Nanobody design against a bacterial molybdenum cofactor biosynthesis protein, round by round

The target is a bacterial molybdenum cofactor biosynthesis protein, possibly a single domain of it.

Target sequence: MNTLEIEWRHLEKDGSTCIRCTDTGQALNEVVAKLAEECRPHGWEIKYKETKLTEEDITESNMILFNGVPIESVIPEAKASESHCESCCEITGEPTTSCRTLEIKDQLYEGIPASIVREAICELAQCCK

Starting nanobody, numbered sequentially from its first residue: QVQLQESGGGLVQPGGSLRLSCAASGDISSLFAVGWYRQSPGKQRELVATIIPGRPASHVYSVKGRFTISRENAKNAWYLQMNSLKPEDTGVYYCHAVTFTAEQSWGQGTQVTVSS

Structure prediction before any mutation:
């Protein structure tokens, strides 16, 4: 049994998080639940945990790690970038807060969609084909 | 099994540089991704940089422009060049590797201390 450990690191303050983290969290919950069922017959177990970050670690917010490997390293032609995050500014109180984005070729993703999370899991776990 | 050994840590003044090395031995043909993590006192271990052969390196924002991961295929080694070091970079640095079957390997860690 091989194990794919997924860690989502995201900013949280007083029970609130930014819009892009909310979108990513929803995508993760959907994909992890579905793929955990699909992958078990192929000898893969999926484990998932959230790591809540403070304002001090804002630059790591919305990071997804697969056995310690970031999603931008898993997805072909992907790279980490950043953009101004208005909802993060509201949480930190800083008017110039930037948060992580995922860039794939010429597409910029602030909230990471379910299809991209699924693609990363399928690249690493031998259970999607 | 893959075994990892770090070297190159030490004490350095702010603004200084260090180069960390990770040497891999064992079943090195099974490696998929390699990288560096660090852990400051009282904090969780955090990613610093990752590289997969044939793909661009990835660095976390806090070290972008200051740290550079590189990999030397012929020596089964990878490196972290750390420039413009700051006190907040102080911590234990761990090399990390993941195989195609999702097995993770960690080094024992090397201390980096940036003191003013």

Nobody has measured binding for any of these designs; the structures and the verdicts are all computed.

1. The predicted outcome of T101M + A102S for engagement of the target is no real change, so the starting design stays the parent. Both positions are in CDR3. In the parent, Thr101 only grazes the target's Asn2 and Trp44, and Met101 does no more than graze Asn2. Ala102 lies against Trp44, on a strand. Ser102 keeps that contact and adds hydrogen bonds to the backbone of Thr3 and to Asn67, while Lys64 in the binder's framework loses its hydrogen bond to the backbone of Ala80. The new polar contacts may simply be offset by that loss.

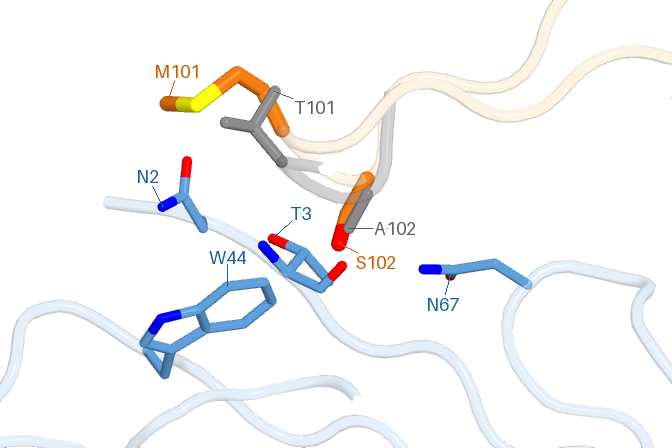
Close-up of T101M + A102S with target residues Asn2, Thr3, Trp44 and Asn67; the old side chains are gray, the new ones orange and the target blue. In every panel, a dashed line is a polar contact in that particular model; the discussion ignores those that don't recur across predictions.

2. Swapped into the parent, the I52T + F100K + Q104R change is predicted to boost binding to the target, and the triple variant becomes the new parent. In CDR2, Ile52 packs against the target's Ser73, at a helix; Thr52 hydrogen-bonds to that residue's backbone instead. In CDR3, Phe100 has only a glancing contact with Trp44, and Lys100 has equally slight ones with Leu124 and Gln126. Gln104 rests on Asn67, in a loop, and Arg104 keeps that contact while adding a hydrogen bond to its backbone. Elsewhere Arg55 now packs on Val74 and Pro76, although Lys43 gives up its salt bridge with Asp57. The added polar contacts probably help, but three changes arrive together and none can be credited alone.

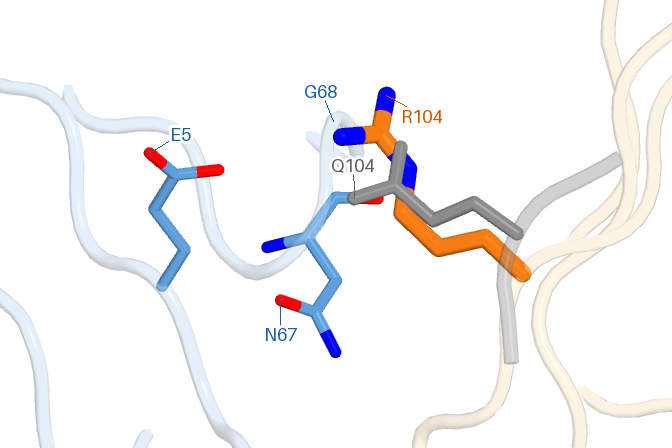
Close-up of Q104R with target residues Glu5, Asn67 and Gly68.

3. Under the P56T + V98I variant, interaction with the target is predicted to be strongly disfavoured, and the parent stays. Pro56, in CDR2, only skims the target's Ala78 and Lys79. Val98, in CDR3, is better engaged, packing on Asn67 and Val69 in a target loop. The model finds no placement of the variant it can trust, so there are no new contacts to compare. Isoleucine is as greasy as valine but larger, so a tight fit around position 98 is one possible reason. The pairing with P56T leaves that open.

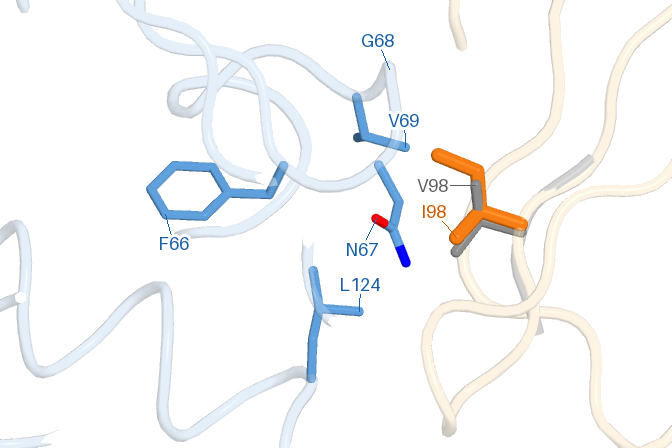
Close-up of V98I, laid onto the earlier design's pose, with target residues Phe66, Asn67, Gly68, Val69 and Leu124.

4. The F32L + R104Q variant is predicted to bind the target worse, so neither change is kept. Phe32, in CDR1, packs on the target's Val74 and Leu124, both on helices; Leu32 has only a faint contact with Leu124. At position 104 in CDR3, glutamine still packs on Asn67 but loses arginine's hydrogen bond to its backbone. Further off, Arg55 loses its packing on Pro76 and its salt bridge with Glu123, while Lys43 regains its salt bridge with Asp57. Leucine lacks the flat aromatic ring of phenylalanine, which may explain the thinner contact, but the two changes cannot be separated here.

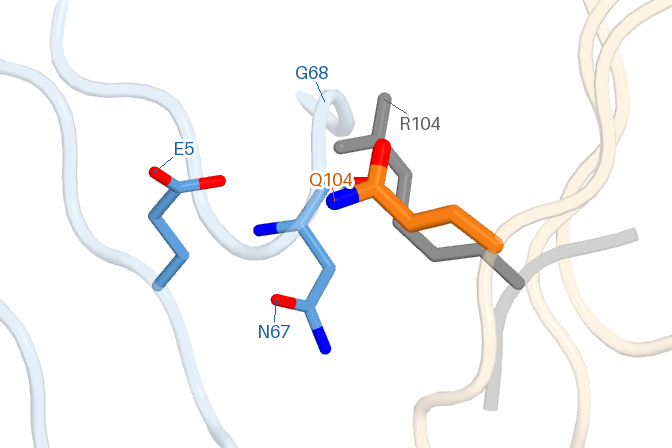
Close-up of R104Q with target residues Glu5, Asn67 and Gly68.

5. The predicted outcome of F32V + V98F + T101I for engagement of the target is a large loss, and the parent is unchanged. Before the swap, Phe32 packs on Val74 and Leu124, Val98 packs on Asn67 and Val69, and Thr101 makes only light contact with Asn2, Trp44 and Leu124. Afterwards the model gives no dependable pose, so the fate of those contacts is unknown. The swap shrinks the side chain at 32 and enlarges the one at 98, which could upset the packing at both places. Which change does the most harm cannot be told.

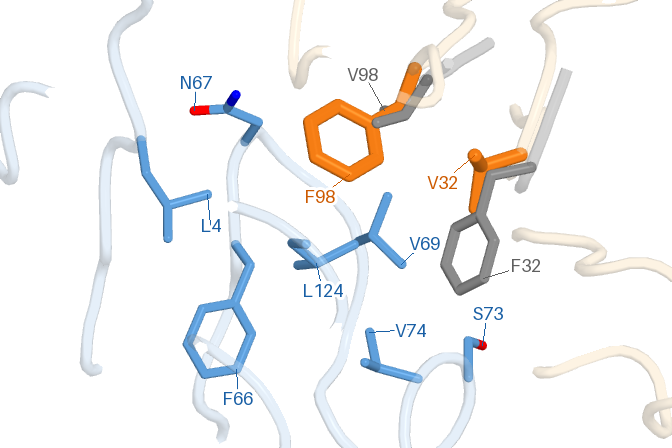
Close-up of F32V + V98F with target residues Leu4, Phe66, Asn67, Val69, Ser73, Val74 and Leu124.

6. Swapped into the parent, the R55Q + S58D change is predicted to impair binding to the target, and it is not carried forward. Both residues are in CDR2. Arg55 packs along Ser73, Val74, Ile75 and Pro76, hydrogen-bonds to the backbone of Val74 and Ile75, and forms a salt bridge with Glu123. Gln55 retains only hydrogen bonds, to the backbone of Glu72 and Ile75. Ser58 hydrogen-bonds to Glu72, whereas Asp58 sits beside that same acid, though it does pick up a hydrogen bond to Ser73. The likely problem is charge: one change removes a positive group near an acid and the other adds a negative group near another.

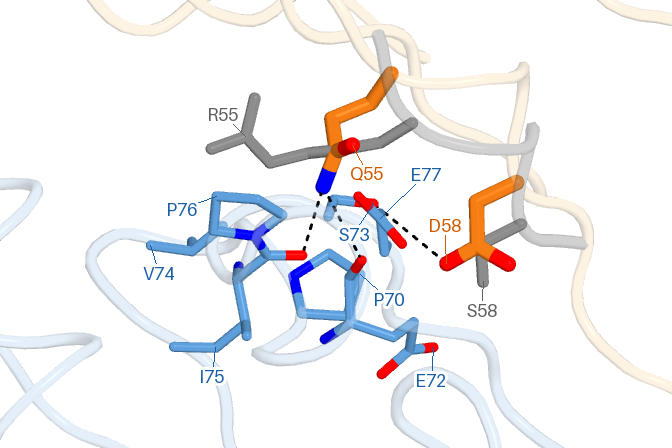
Close-up of R55Q + S58D with target residues Pro70, Glu72, Ser73, Val74, Ile75, Pro76 and Glu77.

7. Under the S58K + V98N + T99M variant, interaction with the target is predicted to be strongly disfavoured, and the parent stays. Ser58 hydrogen-bonds to the target's Glu72, so a lysine there looks reasonable on charge alone. Val98 packs on Asn67 and Val69, and Thr99, also in CDR3, just reaches Leu124. No reliable pose comes out for the variant, so whether Lys58 ever meets Glu72 is unknown. Putting polar asparagine where valine touches Val69 is a plausible weakness, but the three changes are not separated.

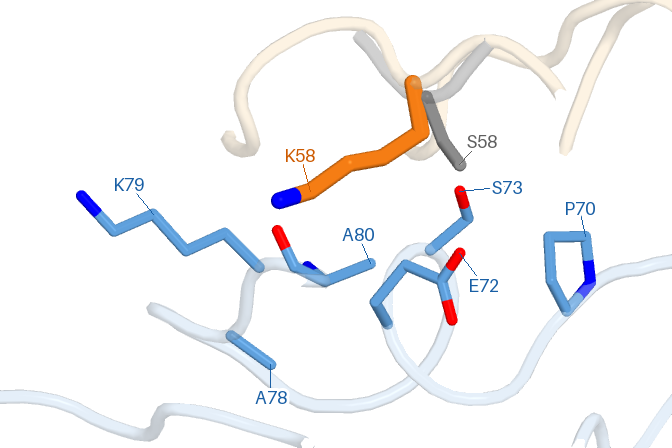
Close-up of S58K, laid onto the earlier design's pose, with target residues Pro70, Glu72, Ser73, Ala78, Lys79 and Ala80.

8. The R55S variant is predicted to bind the target much worse, and the parent keeps its arginine. This is a single change, so the result belongs to position 55. Arg55 had packed on the stretch from Ser73 to Pro76, hydrogen-bonded to the backbone there and paired with Glu123; Ser55 keeps only some packing on Val74. The whole pose shifts as well. Phe32 moves onto Trp44 and Asn67, while Ala33 loses Val69 and Tyr37 loses Gly68. Serine is probably too short, and has no charge, to replace what arginine does.

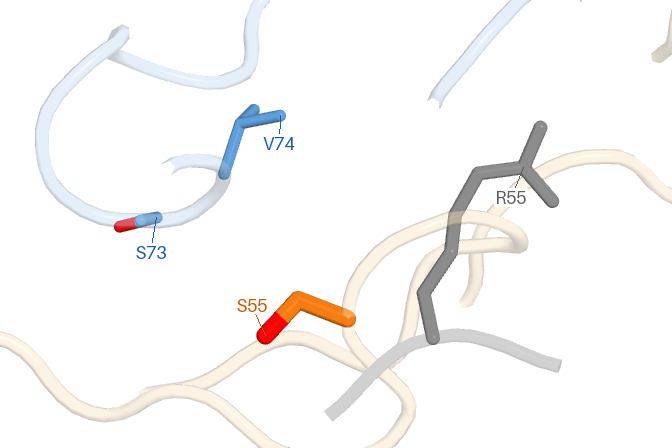
Close-up of R55S, with the old binder laid onto the new pose, and target residues Ser73 and Val74.

9. The predicted outcome of A102L for engagement of the target is an improvement, and Leu102 joins the parent. Ala102 already packs on Trp44 and Leu124, and its own backbone hydrogen-bonds to Asn67. Leu102 keeps all of this and packs on Asn67 too. Other contacts move both ways: Lys43 regains its salt bridge with Asp57, but Arg55 loses Pro76 and Glu123, and Ser58 no longer packs on Glu72. As the only change, leucine earns the credit, probably because a larger nonpolar side chain covers more of Trp44 and Leu124.

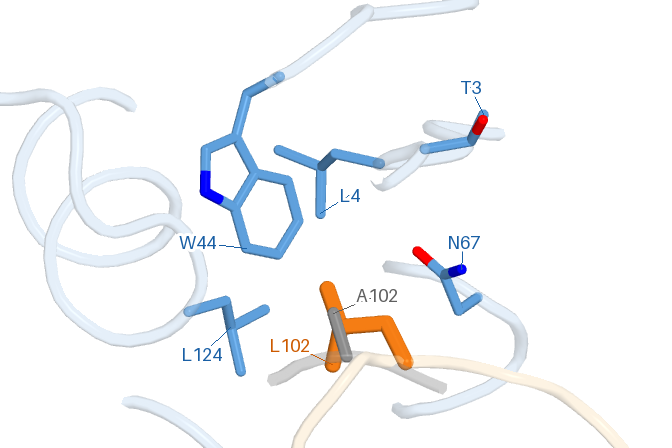
Close-up of A102L with target residues Thr3, Leu4, Trp44, Asn67 and Leu124.

10. Swapped into the parent, the P53S + L102A change is predicted to impair binding to the target severely, so both residues stay as they were. Position 53, in CDR2, has no lasting contact with the target before or after. Ala102 still packs on Trp44 and keeps the backbone hydrogen bond to Asn67, but it no longer packs on Asn67 or Leu124. Smaller size explains that part. Yet alanine at 102 without P53S is simply the previous parent, which trails by a plain margin rather than a large one, so P53S may add to the damage in a way the contacts do not show.

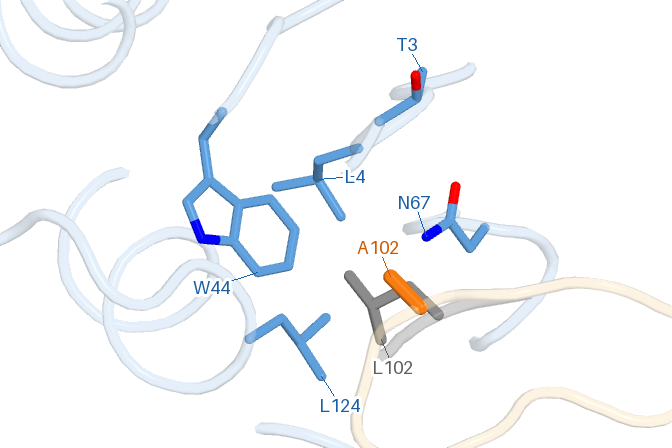
Close-up of L102A with target residues Thr3, Leu4, Trp44, Asn67 and Leu124.

11. Under the F32M + T50L + R55V variant, interaction with the target is predicted to be strongly disfavoured, and the parent is retained. In the parent, Phe32 packs on Leu124, Thr50 in CDR2 packs on Pro70, and Arg55 packs on Ser73 and Val74 with a hydrogen bond to the backbone of Val74. The variant has no pose worth reading contacts from. Valine cannot make arginine's side-chain hydrogen bond, which may be part of the trouble, but the shares of Met32 and Leu50 remain unknown.

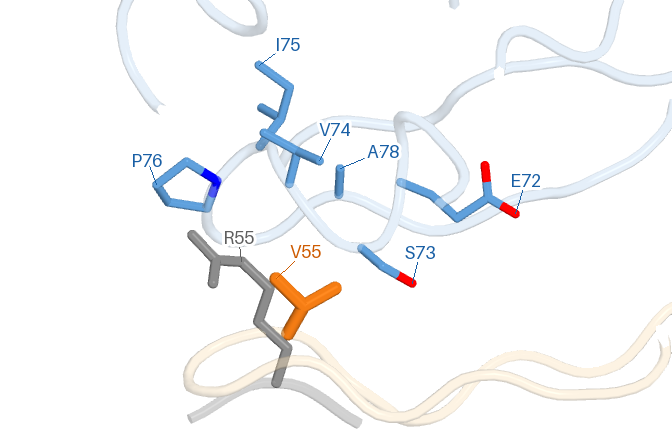
Close-up of R55V, laid onto the earlier design's pose, with target residues Glu72, Ser73, Val74, Ile75, Pro76 and Ala78.

12. The T52V + R104Q variant is predicted to bind the target better, and it becomes the parent. Thr52 both packs on Ser73 and hydrogen-bonds to its backbone; Val52 only packs. Arg104 has a salt bridge with Glu5, a hydrogen bond to the backbone of Asn67 and packing on Asn67, of which Gln104 keeps just the packing. In return, Phe32 gains packing on Val69 and Arg55 regains Pro76. On paper the variant gives up polar contacts, so the listed contacts do not fully explain the gain, and the two changes share it.

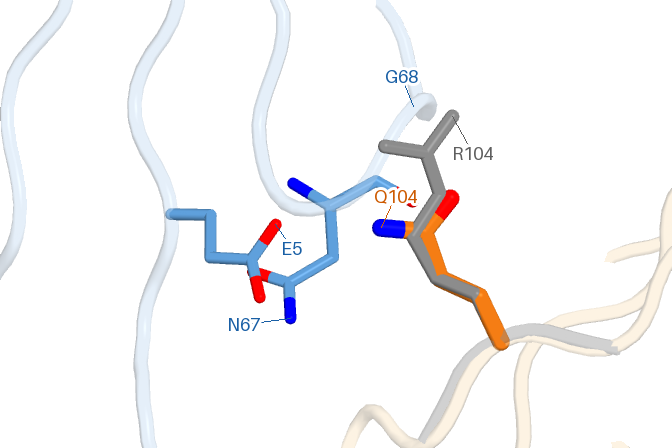
Close-up of R104Q with target residues Glu5, Asn67 and Gly68.

13. The predicted outcome of V98F + L102D for engagement of the target is a large loss, and the parent stands. Val98 packs on Val69, and Leu102 packs on Trp44, Asn67 and Leu124. The model cannot place the variant with confidence. A charged aspartate is a poor match for the nonpolar surface of Trp44 and Leu124, which is a likely contributor, though V98F comes with it and may do harm of its own.

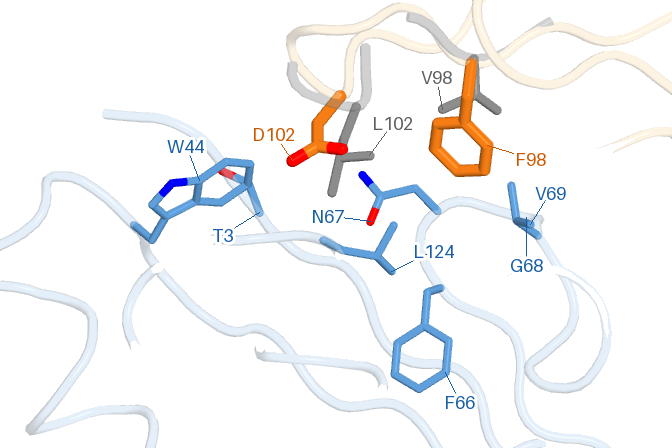
Close-up of V98F + L102D, laid onto the earlier design's pose, with target residues Trp44, Thr3, Phe66, Asn67, Gly68, Val69 and Leu124.

14. Swapped into the parent, the H96R change is predicted to impair binding to the target severely, and His96 stays. This CDR3 residue packs on Gly68, in a target loop. Arg96 trades that packing for a hydrogen bond to the backbone of Gly68. Around it, Tyr37 stops packing on Gly68 and Gln104 stops packing on Asn67. The change is isolated, and the longer, charged side chain probably disturbs its neighbours more than its new hydrogen bond repays.

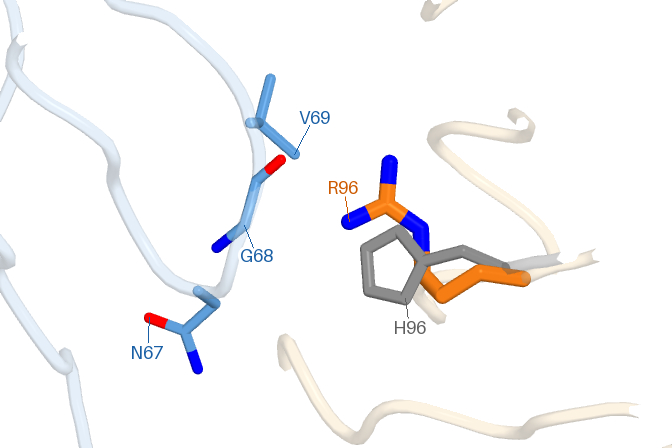
Close-up of H96R with target residues Asn67, Gly68 and Val69.

15. Under the V52Q + V98N + L102F variant, interaction with the target is predicted to be strongly disfavoured, and none of the three is kept. Val52 packs on Ser73, Val98 on Val69, and Leu102 on Trp44, Asn67 and Leu124. The variant yields no pose firm enough to show what replaces them. Two nonpolar side chains become polar and a third becomes a bulkier aromatic, so poorer packing is a fair guess, with no way to divide the blame.

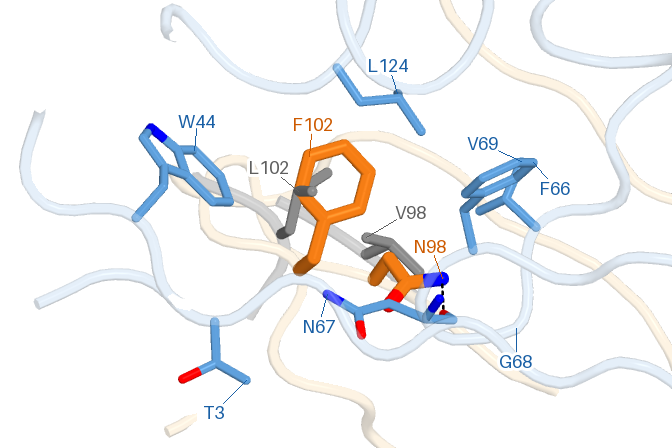
Close-up of V98N + L102F with target residues Thr3, Trp44, Phe66, Asn67, Gly68, Val69 and Leu124.

16. The H96N variant is predicted to bind the target worse, and histidine remains. His96 packs on Gly68, while Asn96 finds no stable partner on the target. Gln104 gains a hydrogen bond to the backbone of Asn67, which evidently does not compensate in the prediction. Asparagine is smaller than histidine and has no aromatic ring, which may be why the contact disappears.

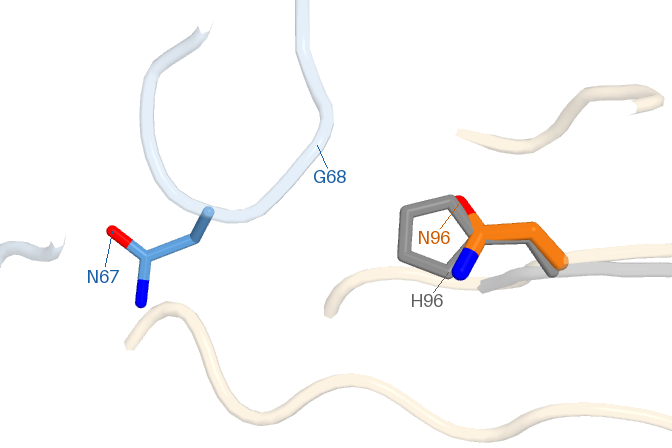
Close-up of H96N with target residues Asn67 and Gly68.

17. The predicted outcome of Q104W for engagement of the target is a loss, and Gln104 stays. Glutamine packs on Asn67; tryptophan packs on Glu5, Asn67 and Gly68, and His96 gains a hydrogen bond to the backbone of Asn67. However, Phe32 loses its packing on Val69 and Leu102 loses its packing on Asn67. The large aromatic side chain gains surface locally but probably unsettles neighbours that matter more.

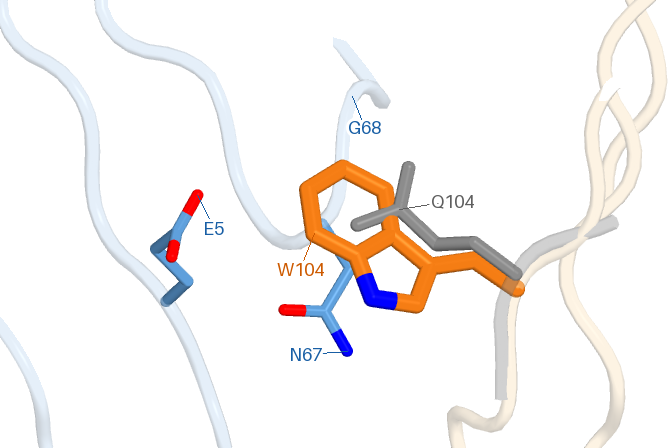
Close-up of Q104W with target residues Glu5, Asn67 and Gly68.

The best design overall is the parent formed in round 12. It differs from the start by I52V, F100K and A102L, and is predicted to bind far better than the start.

Final nanobody sequence: QVQLQESGGGLVQPGGSLRLSCAASGDISSLFAVGWYRQSPGKQRELVATIVPGRPASHVYSVKGRFTISRENAKNAWYLQMNSLKPEDTGVYYCHAVTKTLEQSWGQGTQVTVSS

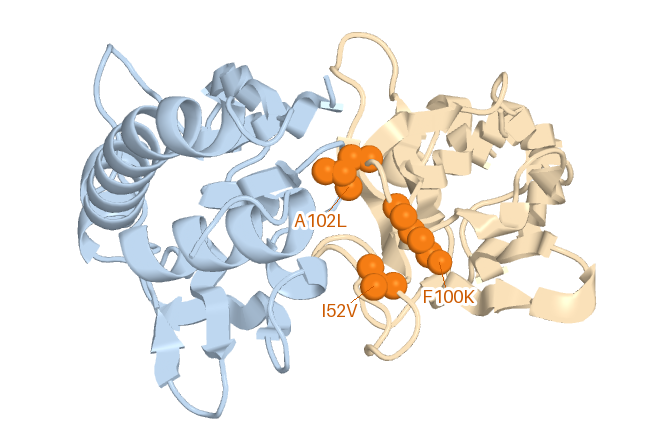
The whole final complex, with the target pale blue, the binder pale orange and the side chains that differ from the start shown as orange spheres.

What does this target want from a binder? The predictions favor a nonpolar CDR3 contact at position 102, where leucine covers Trp44 and Leu124. Going from alanine to leucine helps on its own, while aspartate and phenylalanine appear only in combinations that fail. Position 55 wants arginine, for its reach along Ser73 to Pro76 and its hydrogen bonds to the backbone there; serine alone is costly, and glutamine and valine do poorly in company. Position 96 wants histidine against Gly68, since both arginine and asparagine lose out as single changes.

Other preferences are less certain. Valine at 98, facing Val69, looks worth keeping, because isoleucine, phenylalanine and asparagine all sit in failed combinations. The same holds for phenylalanine at 32, near Val69 and Leu124, against leucine, valine and methionine. Serine at 58 suits Glu72, and a second acid there is best avoided. Position 52 accepts valine against Ser73, and 104 does well with glutamine but not tryptophan, though arginine also served in an earlier parent. In the framework, Lys43 pairs with Asp57, and Tyr37 and Leu47 pack on Gly68 and on Met63 and Pro70; none of these was varied, so their importance is only inferred. Above all, the predictions warn against judging a change by its new contacts alone: Arg96 and Trp104 both gain some, and both lose more through their neighbours.